An antibody Fv against an inhibitor I9 domain-containing protein from Aspergillus

The target is an inhibitor I9 domain-containing protein from Aspergillus subgenus Circumdati, and the sequence shown may be one domain of it.

Target sequence: MPVIVYVADREMFRDDDSIFHEILASHGIQKGDYEVELYATFPMLIFDELSDDVISELETIEVVQIERVD

Starting antibody Fv, heavy chain (HC) then light chain (LC), each numbered sequentially from its first residue: VH: QVQLVQSGAEVKKPGASVKVSCRASGYSYRNLGISWVRQAPGQGLEWMGWINTFLDETDYSQKLQGRVTMTTDTSTNTVYMELRTLQSDDTAVYYCAREQLDFKKRDEYKSTEVWGQGTTVTVSS VL: DVVMTQSPLSLPVTLGQPASISCRSSQSLLYINGNIYLNWFQQGPGQSPRRLIYKVSNLDSGVPDRFSGSGSGTDFTLKISRVEAEDVGVYYCMQLTLDGSTFGGGTKVEIK

The two are predicted to dock like this:
Amino acid sequence: MPVIVYVADREMFRDDDSIFHEILASHGIQKGDYEVELYATFPMLIFDELSDDVISELETIEVVQIERVD
Amino acid sequence: QVQLVQSGAEVKKPGASVKVSCRASGYSYRNLGISWVRQAPGQGLEWMGWINTFLDETDYSQKLQGRVTMTTDTSTNTVYMELRTLQSDDTAVYYCAREQLDFKKRDEYKSTEVWGQGTTVTVSS
Amino acid sequence: DVVMTQSPLSLPVTLGQPASISCRSSQSLLYINGNIYLNWFQQGPGQSPRRLIYKVSNLDSGVPDRFSGSGSGTDFTLKISRVEAEDVGVYYCMQLTLDGSTFGGGTKVEIK
Repeated sequence: MPVIVYVADREMFRDDDSIFHEILASHGIQKGDYEVELYATFPMLIFDELSDDVISELETIEVVQIERVD
Repeated sequence: QVQLVQSGAEVKKPGASVKVSCRASGYSYRNLGISWVRQAPGQGLEWMGWINTFLDETDYSQKLQGRVTMTTDTSTNTVYMELRTLQSDDTAVYYCAREQLDFKKRDEYKSTEVWGQGTTVTVSS
Repeated sequence: DVVMTQSPLSLPVTLGQPASISCRSSQSLLYINGNIYLNWFQQGPGQSPRRLIYKVSNLDSGVPDRFSGSGSGTDFTLKISRVEAEDVGVYYCMQLTLDGSTFGGGTKVEIK
């Protein structure tokens, strides 16, 4: 099930050391494991799948929104 | 299919404000932002800005910063664009637009962009 | 501010012949991830704009394959391999960065 992750804070996405990237890295997710599209001016990350544990951690970040594609 | 339906034409005097609505119908309003683009008579397209419909985060063109405000009403799937201190050169057709992703298979998707029908705003004395 | 310059401003074309439209940015559009977010739009007479191409060369759904896009860095091209009557209208390039978006000035395609 595809998962779309929106990061509304551009600097959080740009900063490789941000909590956003730390969470991904802690679950073995690296650059290249997902597609990045720019929708308007905000990054939209497209995952083929993303575990519920990762989703739950990412959702603690106020500027992160997640859509599961049914 | 997602459709974007905009509010009707407006006639305003210089110094007034206008607020144009853009309502999404169909499946995917909640997860995608809305771009606003305007076109003065006989002129090209001008990007005005964008709003993220979840967090009310916005980006405005530098030219319009300070005069434009974009907001959302998630209960009605509607985005608003307000342009203040109108002048005659704000006469234009105002469009909203959004990207739409259609997943055919788990790892295959198509991208399209949906545009509203446009809202004519005329600023005259 | 990124300025997008299109040429020509007006392009009279003969049906069935190729057409080419140029777009140049004032600075490189190459994003750090290796992508270039340069889109092309078509606007027929009296119509809302329609996106034709995203990320330089990807056709939107339903766009005929006679349209193609190419380019890199600051120079981009939209090509129509065989112009049809329905292709008349104004074509715009648009750049998209994390800091905003700007359109080119447009190229009007007419049948001569």

Every structure and every binding outcome described here is a computer prediction; nothing has been measured in a laboratory.

What happens when HC L32G, in the first heavy-chain loop, is combined with LC S101P, in the third light-chain loop? The design ranks better than the start, a predicted gain, and both changes are carried forward. HC L32 lies against the target's Y6, Y39 and M44, whereas G32 has no side chain and only comes near Y6 and Q65. LC S101 has no lasting contact; P101 rests on the target's T41. HC N52 also gains an H-bond to the target's Q65. Perhaps removing the bulky leucine lets the neighboring loops settle, but the two changes come together and neither can be credited alone.

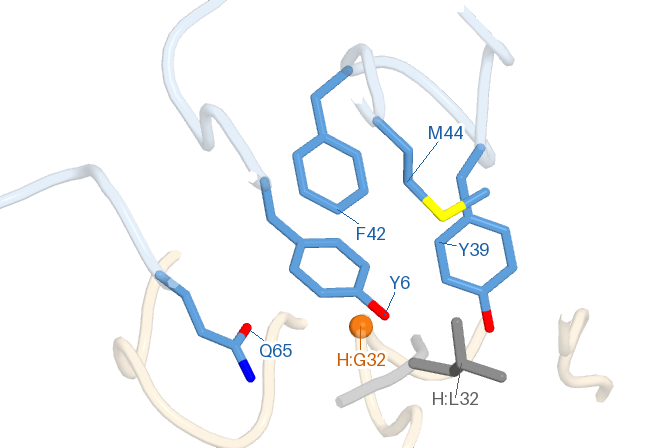
HC L32G beside the target's Y6, Y39, F42, M44 and Q65, with the old side chain gray, the new one orange and the target's residues blue. In every panel, a dashed line is a polar contact in that particular model; some don't hold up in repeat predictions, and the text doesn't count them.

Does trimming a hydrophobic side chain by one carbon matter in the first light-chain loop, with LC I32V? The design ranks level with the reference, which stays as it was. I32 touches the target's K31, and V32 loses that contact. A greasy side chain probably gains little from a charged lysine, so losing the touch may cost little.

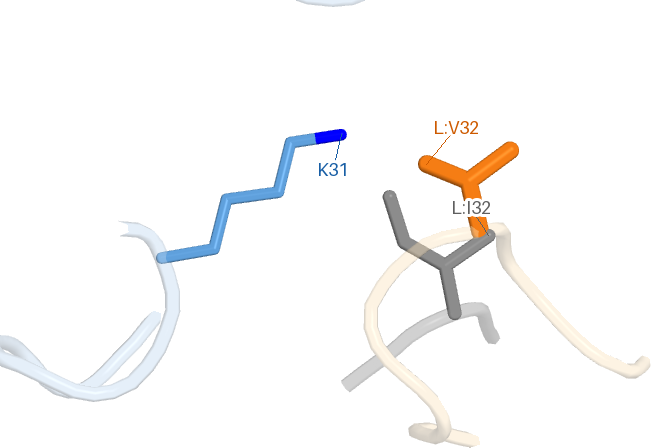
LC I32V beside the target's K31.

Nearby in the same loop, could a positive charge find a partner, with LC N35R? This design also comes out about even, and the reference is kept. N35 only grazes the target's E35 and V36; R35 forms a salt bridge with E35. The new attraction brings no predicted gain, possibly because the cost of stripping water from two charged groups offsets it.

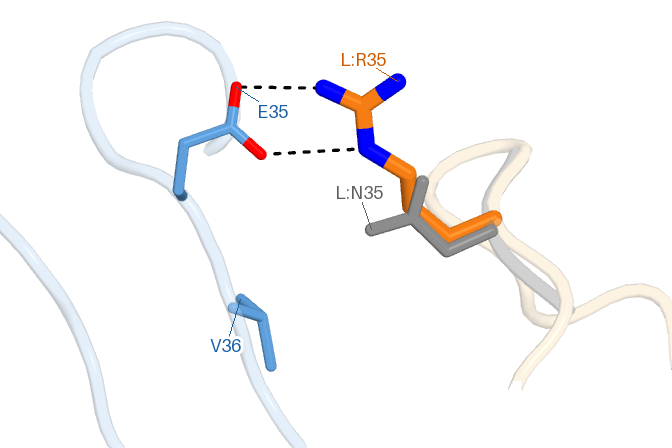
LC N35R beside the target's E35 and V36.

What if the second heavy-chain loop becomes more aromatic and less charged at once, with HC N52F + HC D59S? No real difference is predicted, and the reference does not move. N52 has an H-bond to the target's Q65; F52 instead lies against Y6, A8 and Q65. D59 has a salt bridge with the target's R10 and an H-bond to T41; S59 keeps neither and touches F42. New hydrophobic contact and lost polar contact may cancel, though this pair alone cannot show it.

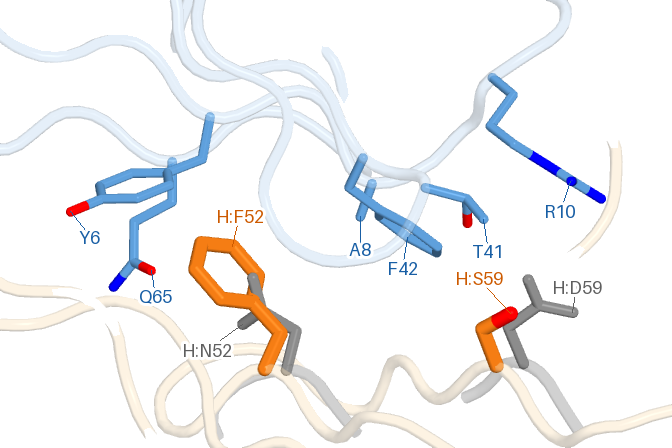
HC N52F and HC D59S beside the target's Y6, A8, R10, T41, F42 and Q65.

HC D107, in the long third heavy-chain loop, sits near the target's D48, two negative charges close together. Does HC D107G help by removing one? It ranks about the same, so the reference remains. G107 has no lasting contact with the target, and while HC W50 gains contact with the target's Y39, HC N52 loses its H-bond to Q65. The repulsion may be weak to begin with, for instance if water screens it.

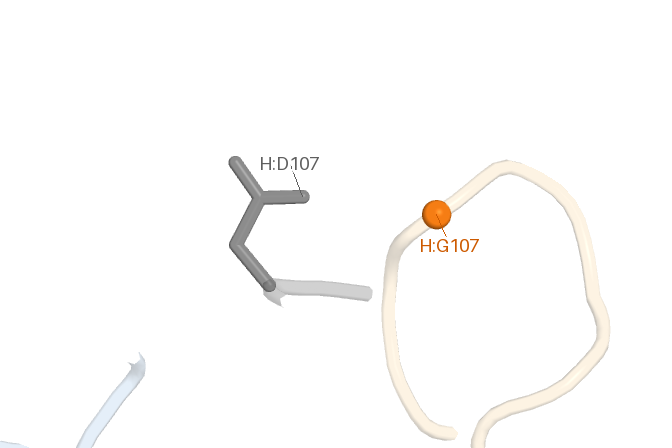
HC D107G, with the old binder laid onto the new pose; no target residue is close enough to be drawn.

Back at position 52, would an aliphatic side chain do, with HC N52L? The predicted ranking is unchanged, and so is the reference. The H-bond from N52 to the target's Q65 gives way to contact between L52 and the target's Y6 and F42. Elsewhere, HC R30 loses its salt bridge with E67. The hydrophobic gain is probably offset by these polar losses.

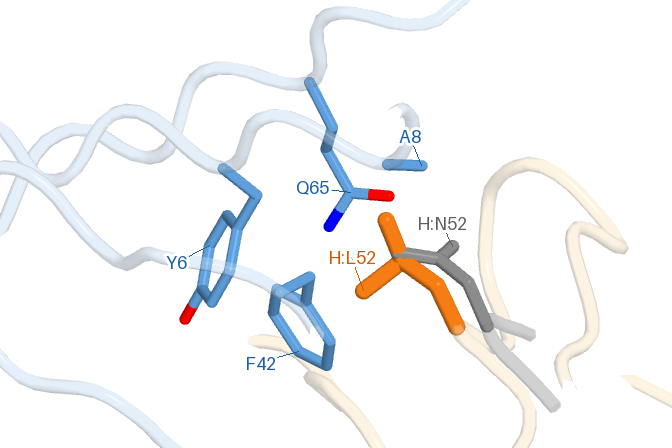
HC N52L beside the target's Y6, A8, F42 and Q65.

How much rests on two aromatic residues, one per chain? HC F103G + LC Y37R tests both. The design ranks far worse, a large predicted loss, and neither change is kept. In the reference, HC F103 lies against the target's P2, I4, I46 and V69, while LC Y37 packs against V36, E37 and L38 and its side chain H-bonds to the backbone of V36. The model gives no trustworthy placement for the altered design, so its new contacts cannot be read. Losing so much aromatic surface is a likely cause, but the blame cannot be divided between the two.

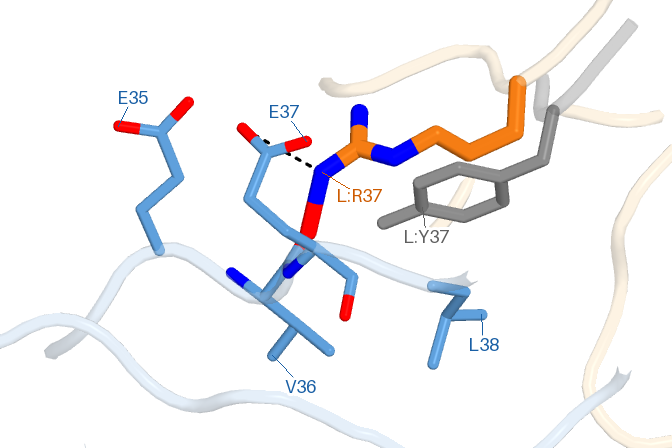
LC Y37R beside the target's E35, V36, E37 and L38.

HC G33, in the first heavy-chain loop, makes no lasting contact. Is there room for a long, charged side chain, as in HC G33K? This design ranks worse, and G33 stays in the reference. Its pose is too uncertain for contacts to be read. A plausible reason is that lysine is too large, or too costly to bury, where glycine had no side chain at all.

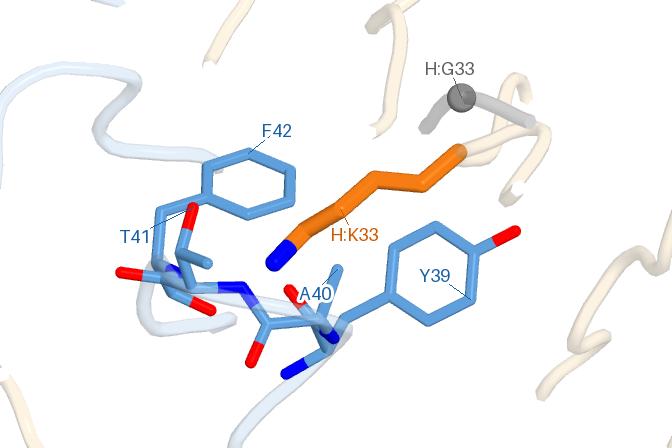
HC G33K, laid onto the earlier design's pose, beside the target's Y39, A40, T41 and F42.

In the third heavy-chain loop, HC E99 packs on the target's Y39. What does a neutral aromatic do there, with HC E99Y? It ranks better, a predicted gain, and Y99 joins the reference. Y99 keeps the contact with Y39, adds M44 and E37, and forms an H-bond to E37. Replacing an acid with a neutral ring probably suits a patch that combines an acidic residue with an aromatic one. The gain comes even though HC N52 loses its H-bond to Q65.

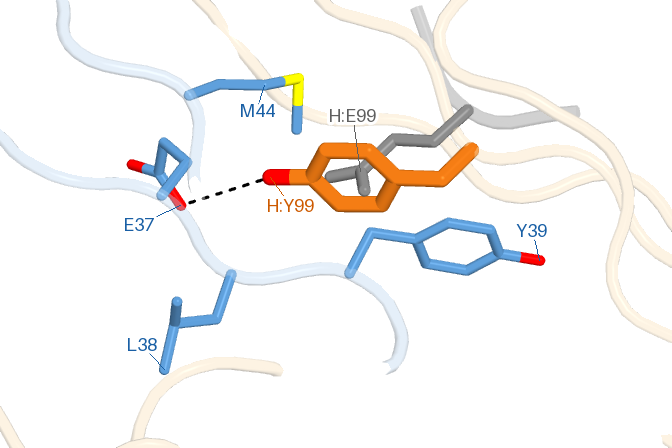
HC E99Y beside the target's E37, L38, Y39 and M44.

LC L96, in the third light-chain loop, packs on the target's L38, Y39 and A40. Can a smaller hydrophobic residue serve as well, with LC L96V? The design ranks better, and V96 is carried forward. V96 touches the same three residues, so the local contacts do not explain the gain. A better fit for the smaller side chain is one possibility.

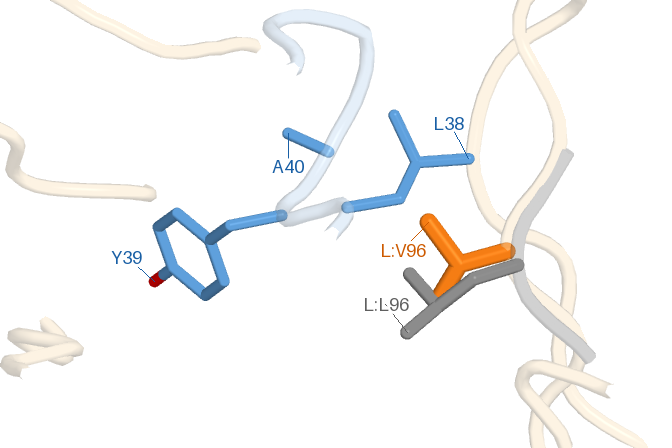
LC L96V beside the target's L38, Y39 and A40.

What if the light chain loses its aromatic at 37 and its hydrophobic at 96 together, with LC Y37P + LC V96S? The result ranks worse, and the reference keeps Y37 and V96. P37 only approaches the target's L38, without the H-bond to the backbone of V36 or the packing on V36 and E37. S96 retains Y39 but loses L38 and A40. Less hydrophobic contact on both sides probably contributes, in shares that this pair cannot settle.

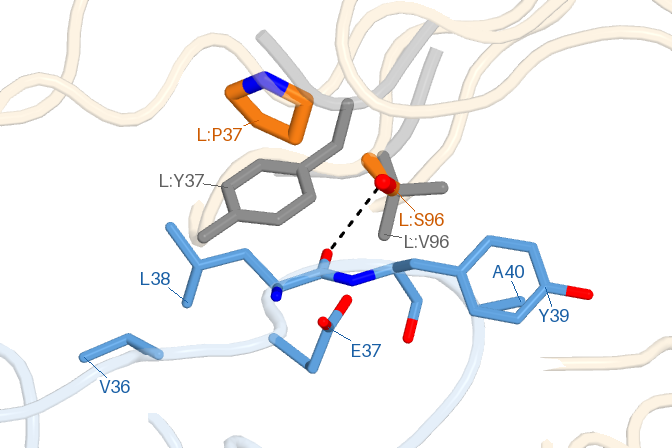
LC V96S and LC Y37P beside the target's V36, E37, L38, Y39 and A40.

HC L101, in the third heavy-chain loop, lies among the target's I4, E37, M44 and I46. Would a larger, aromatic residue fill that space better, with HC L101F? It ranks worse, a predicted loss, and L101 stays. F101 touches only E37 and I46, and HC S35 loses its H-bond to the target's Y39. The bigger, rigid ring seems to fit less well than the flexible leucine.

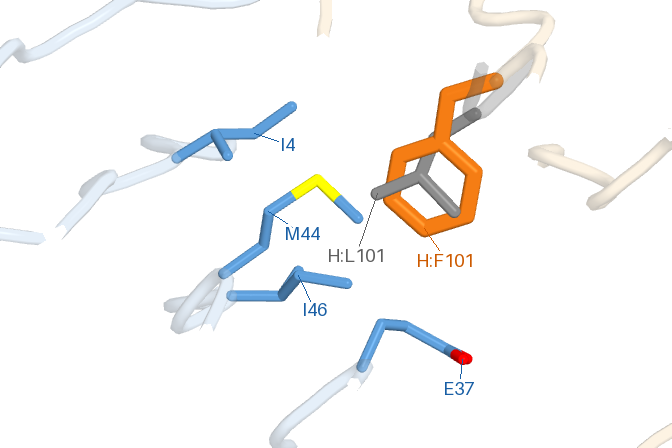
HC L101F beside the target's I4, E37, M44 and I46.

Further along that loop, what do HC R106F + HC Y109H do together? They rank worse, and neither enters the reference. R106 only skims the target's M1 and P2, while F106 packs on P2. H109 keeps what Y109 had: an H-bond to E37 and packing on E37 and I46. The listed contacts therefore do not explain the loss, and the pair does not say which change is responsible.

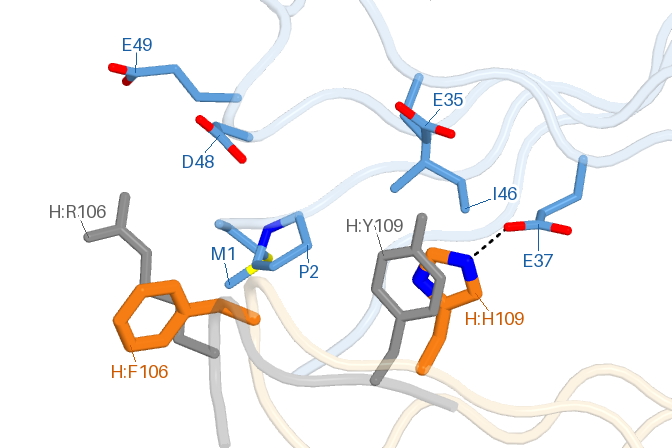
HC Y109H and HC R106F beside the target's M1, P2, E35, E37, I46, D48 and E49.

With Y99 and V96 now in the reference, HC N52 only brushes the target's Q65. How does HC N52F fare on its own here? It ranks better, and F52 is carried forward. The ring packs on the target's Y6, F42 and Q65. Since N52 no longer has an H-bond to give up, the added aromatic contact may now count in full, even though HC S35 loses its H-bond to Y39.

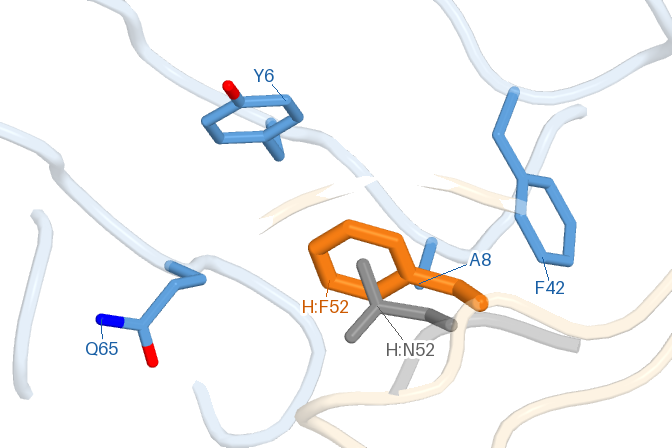
HC N52F beside the target's Y6, A8, F42 and Q65.

And HC D59S by itself, in that same loop? It ranks worse, so D59 remains. D59 forms a salt bridge with the target's R10, an H-bond to T41 and packing on T41 and F42; S59 keeps only the contact with T41. Loss of the charge that pairs with R10 is the likely reason. It also suggests that, in the earlier pair with N52F, a gain at 52 may have hidden a loss at 59, though the reference was different then.

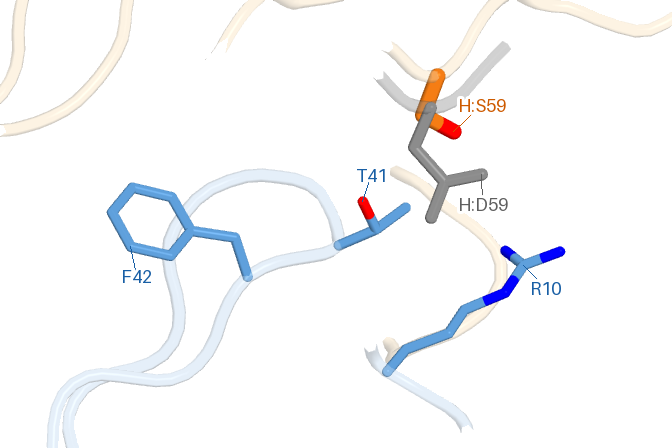
HC D59S beside the target's R10, T41 and F42.

LC L98, in the third light-chain loop, packs on the target's F13, R14 and L38, while its backbone H-bonds to R10. Does its isomer do the same job, with LC L98I? It ranks worse, and L98 is kept. I98 retains the backbone H-bond and F13, and touches R10, but loses R14 and L38. Equal greasiness is evidently not enough in this model; the different branching probably reaches the target less well.

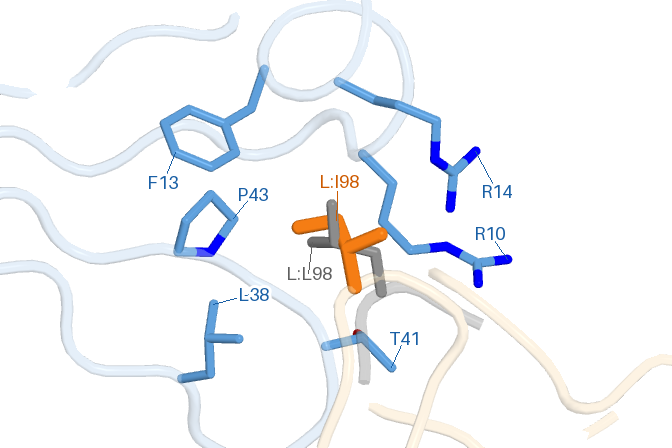
LC L98I beside the target's R10, F13, R14, L38, T41 and P43.

Now that F52 is present, is valine still the better choice at LC 96, or does LC V96L do more? The reverse change ranks worse, and V96 stays. L96 touches the target's Y39 and A40 but not L38, and LC L98 also loses its contact with L38. The larger side chain may crowd this spot, in line with the earlier result.

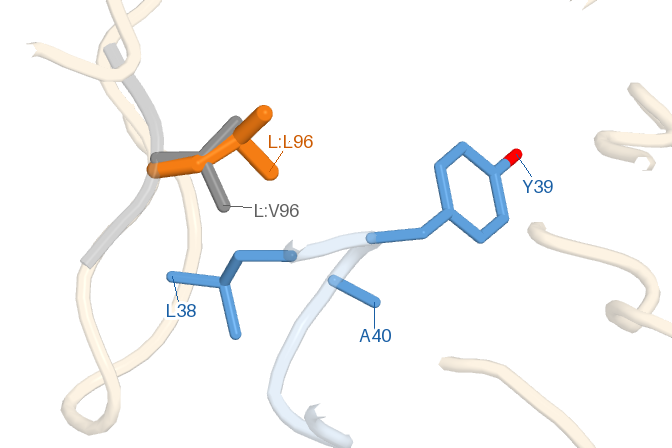
LC V96L beside the target's L38, Y39 and A40.

What about a compact, rigid residue at HC 33 and an acid at LC 32, with HC G33P + LC I32D? The design ranks better, and both changes are carried forward. G33 has no lasting contact, whereas P33 packs on the target's Y39 and F42. LC I32 only grazes K31; D32 forms a salt bridge with it, though it also sits near the like-charged D16. Hydrophobic contact on one side and opposite charges on the other are both plausible contributors, and the pair does not separate them.

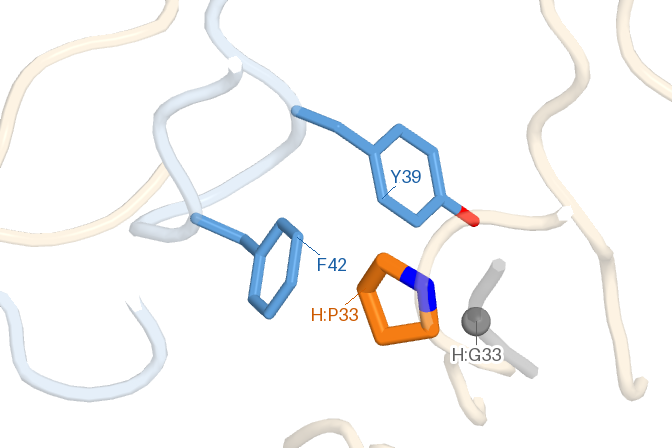
HC G33P beside the target's Y39 and F42.

This last design is the overall best, and it ranks far better than the start, a large predicted gain. It carries HC L32G, G33P, N52F and E99Y, with LC I32D, L96V and S101P.

Final antibody Fv, heavy chain then light chain: VH: QVQLVQSGAEVKKPGASVKVSCRASGYSYRNGPISWVRQAPGQGLEWMGWIFTFLDETDYSQKLQGRVTMTTDTSTNTVYMELRTLQSDDTAVYYCARYQLDFKKRDEYKSTEVWGQGTTVTVSS VL: DVVMTQSPLSLPVTLGQPASISCRSSQSLLYDNGNIYLNWFQQGPGQSPRRLIYKVSNLDSGVPDRFSGSGSGTDFTLKISRVEAEDVGVYYCMQVTLDGPTFGGGTKVEIK

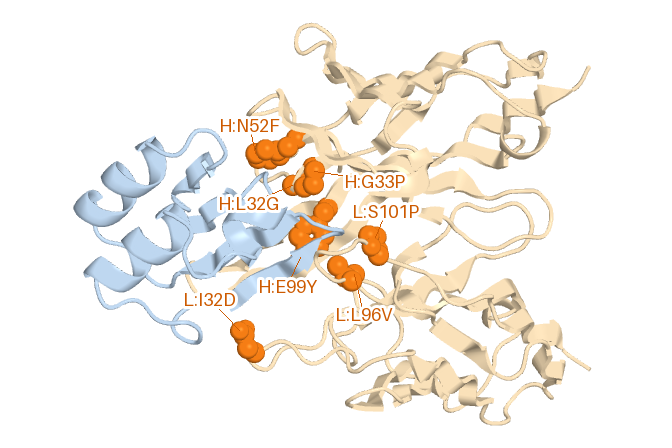
The whole final complex, with the target pale blue, the binder pale orange and the side chains that differ from the start shown as orange spheres.

So what does this target want from a binder? The predictions favor hydrophobic and aromatic side chains over its central surface, with charges placed only where they meet a partner. At HC 99, a neutral tyrosine is favored over glutamate beside the target's E37, Y39 and M44. At HC 52, phenylalanine is favored against Y6, F42 and Q65, but its benefit depends on the rest of the design, and leucine brought none in an earlier reference. HC L101 should stay leucine, facing I4, M44 and I46.

On the light chain, the predictions favor a small hydrophobic at 96, with valine ahead of leucine in both comparisons, and leucine rather than isoleucine at 98. HC F103 and LC Y37 look important, but they were only changed alongside other residues, so their separate weights remain unknown.

Among the charges, HC D59 is worth keeping for R10. An acid at LC 32 may help by pairing with K31, and proline at HC 33 may help by touching Y39 and F42, but those two arrived together. Lysine at HC 33 is best avoided. A new salt bridge is no guarantee, as LC N35R shows, and neither is removing a nearby like charge, as HC D107G shows. The pairs HC L32G + LC S101P, favored, and HC R106F + HC Y109H, disfavored, leave open which member matters.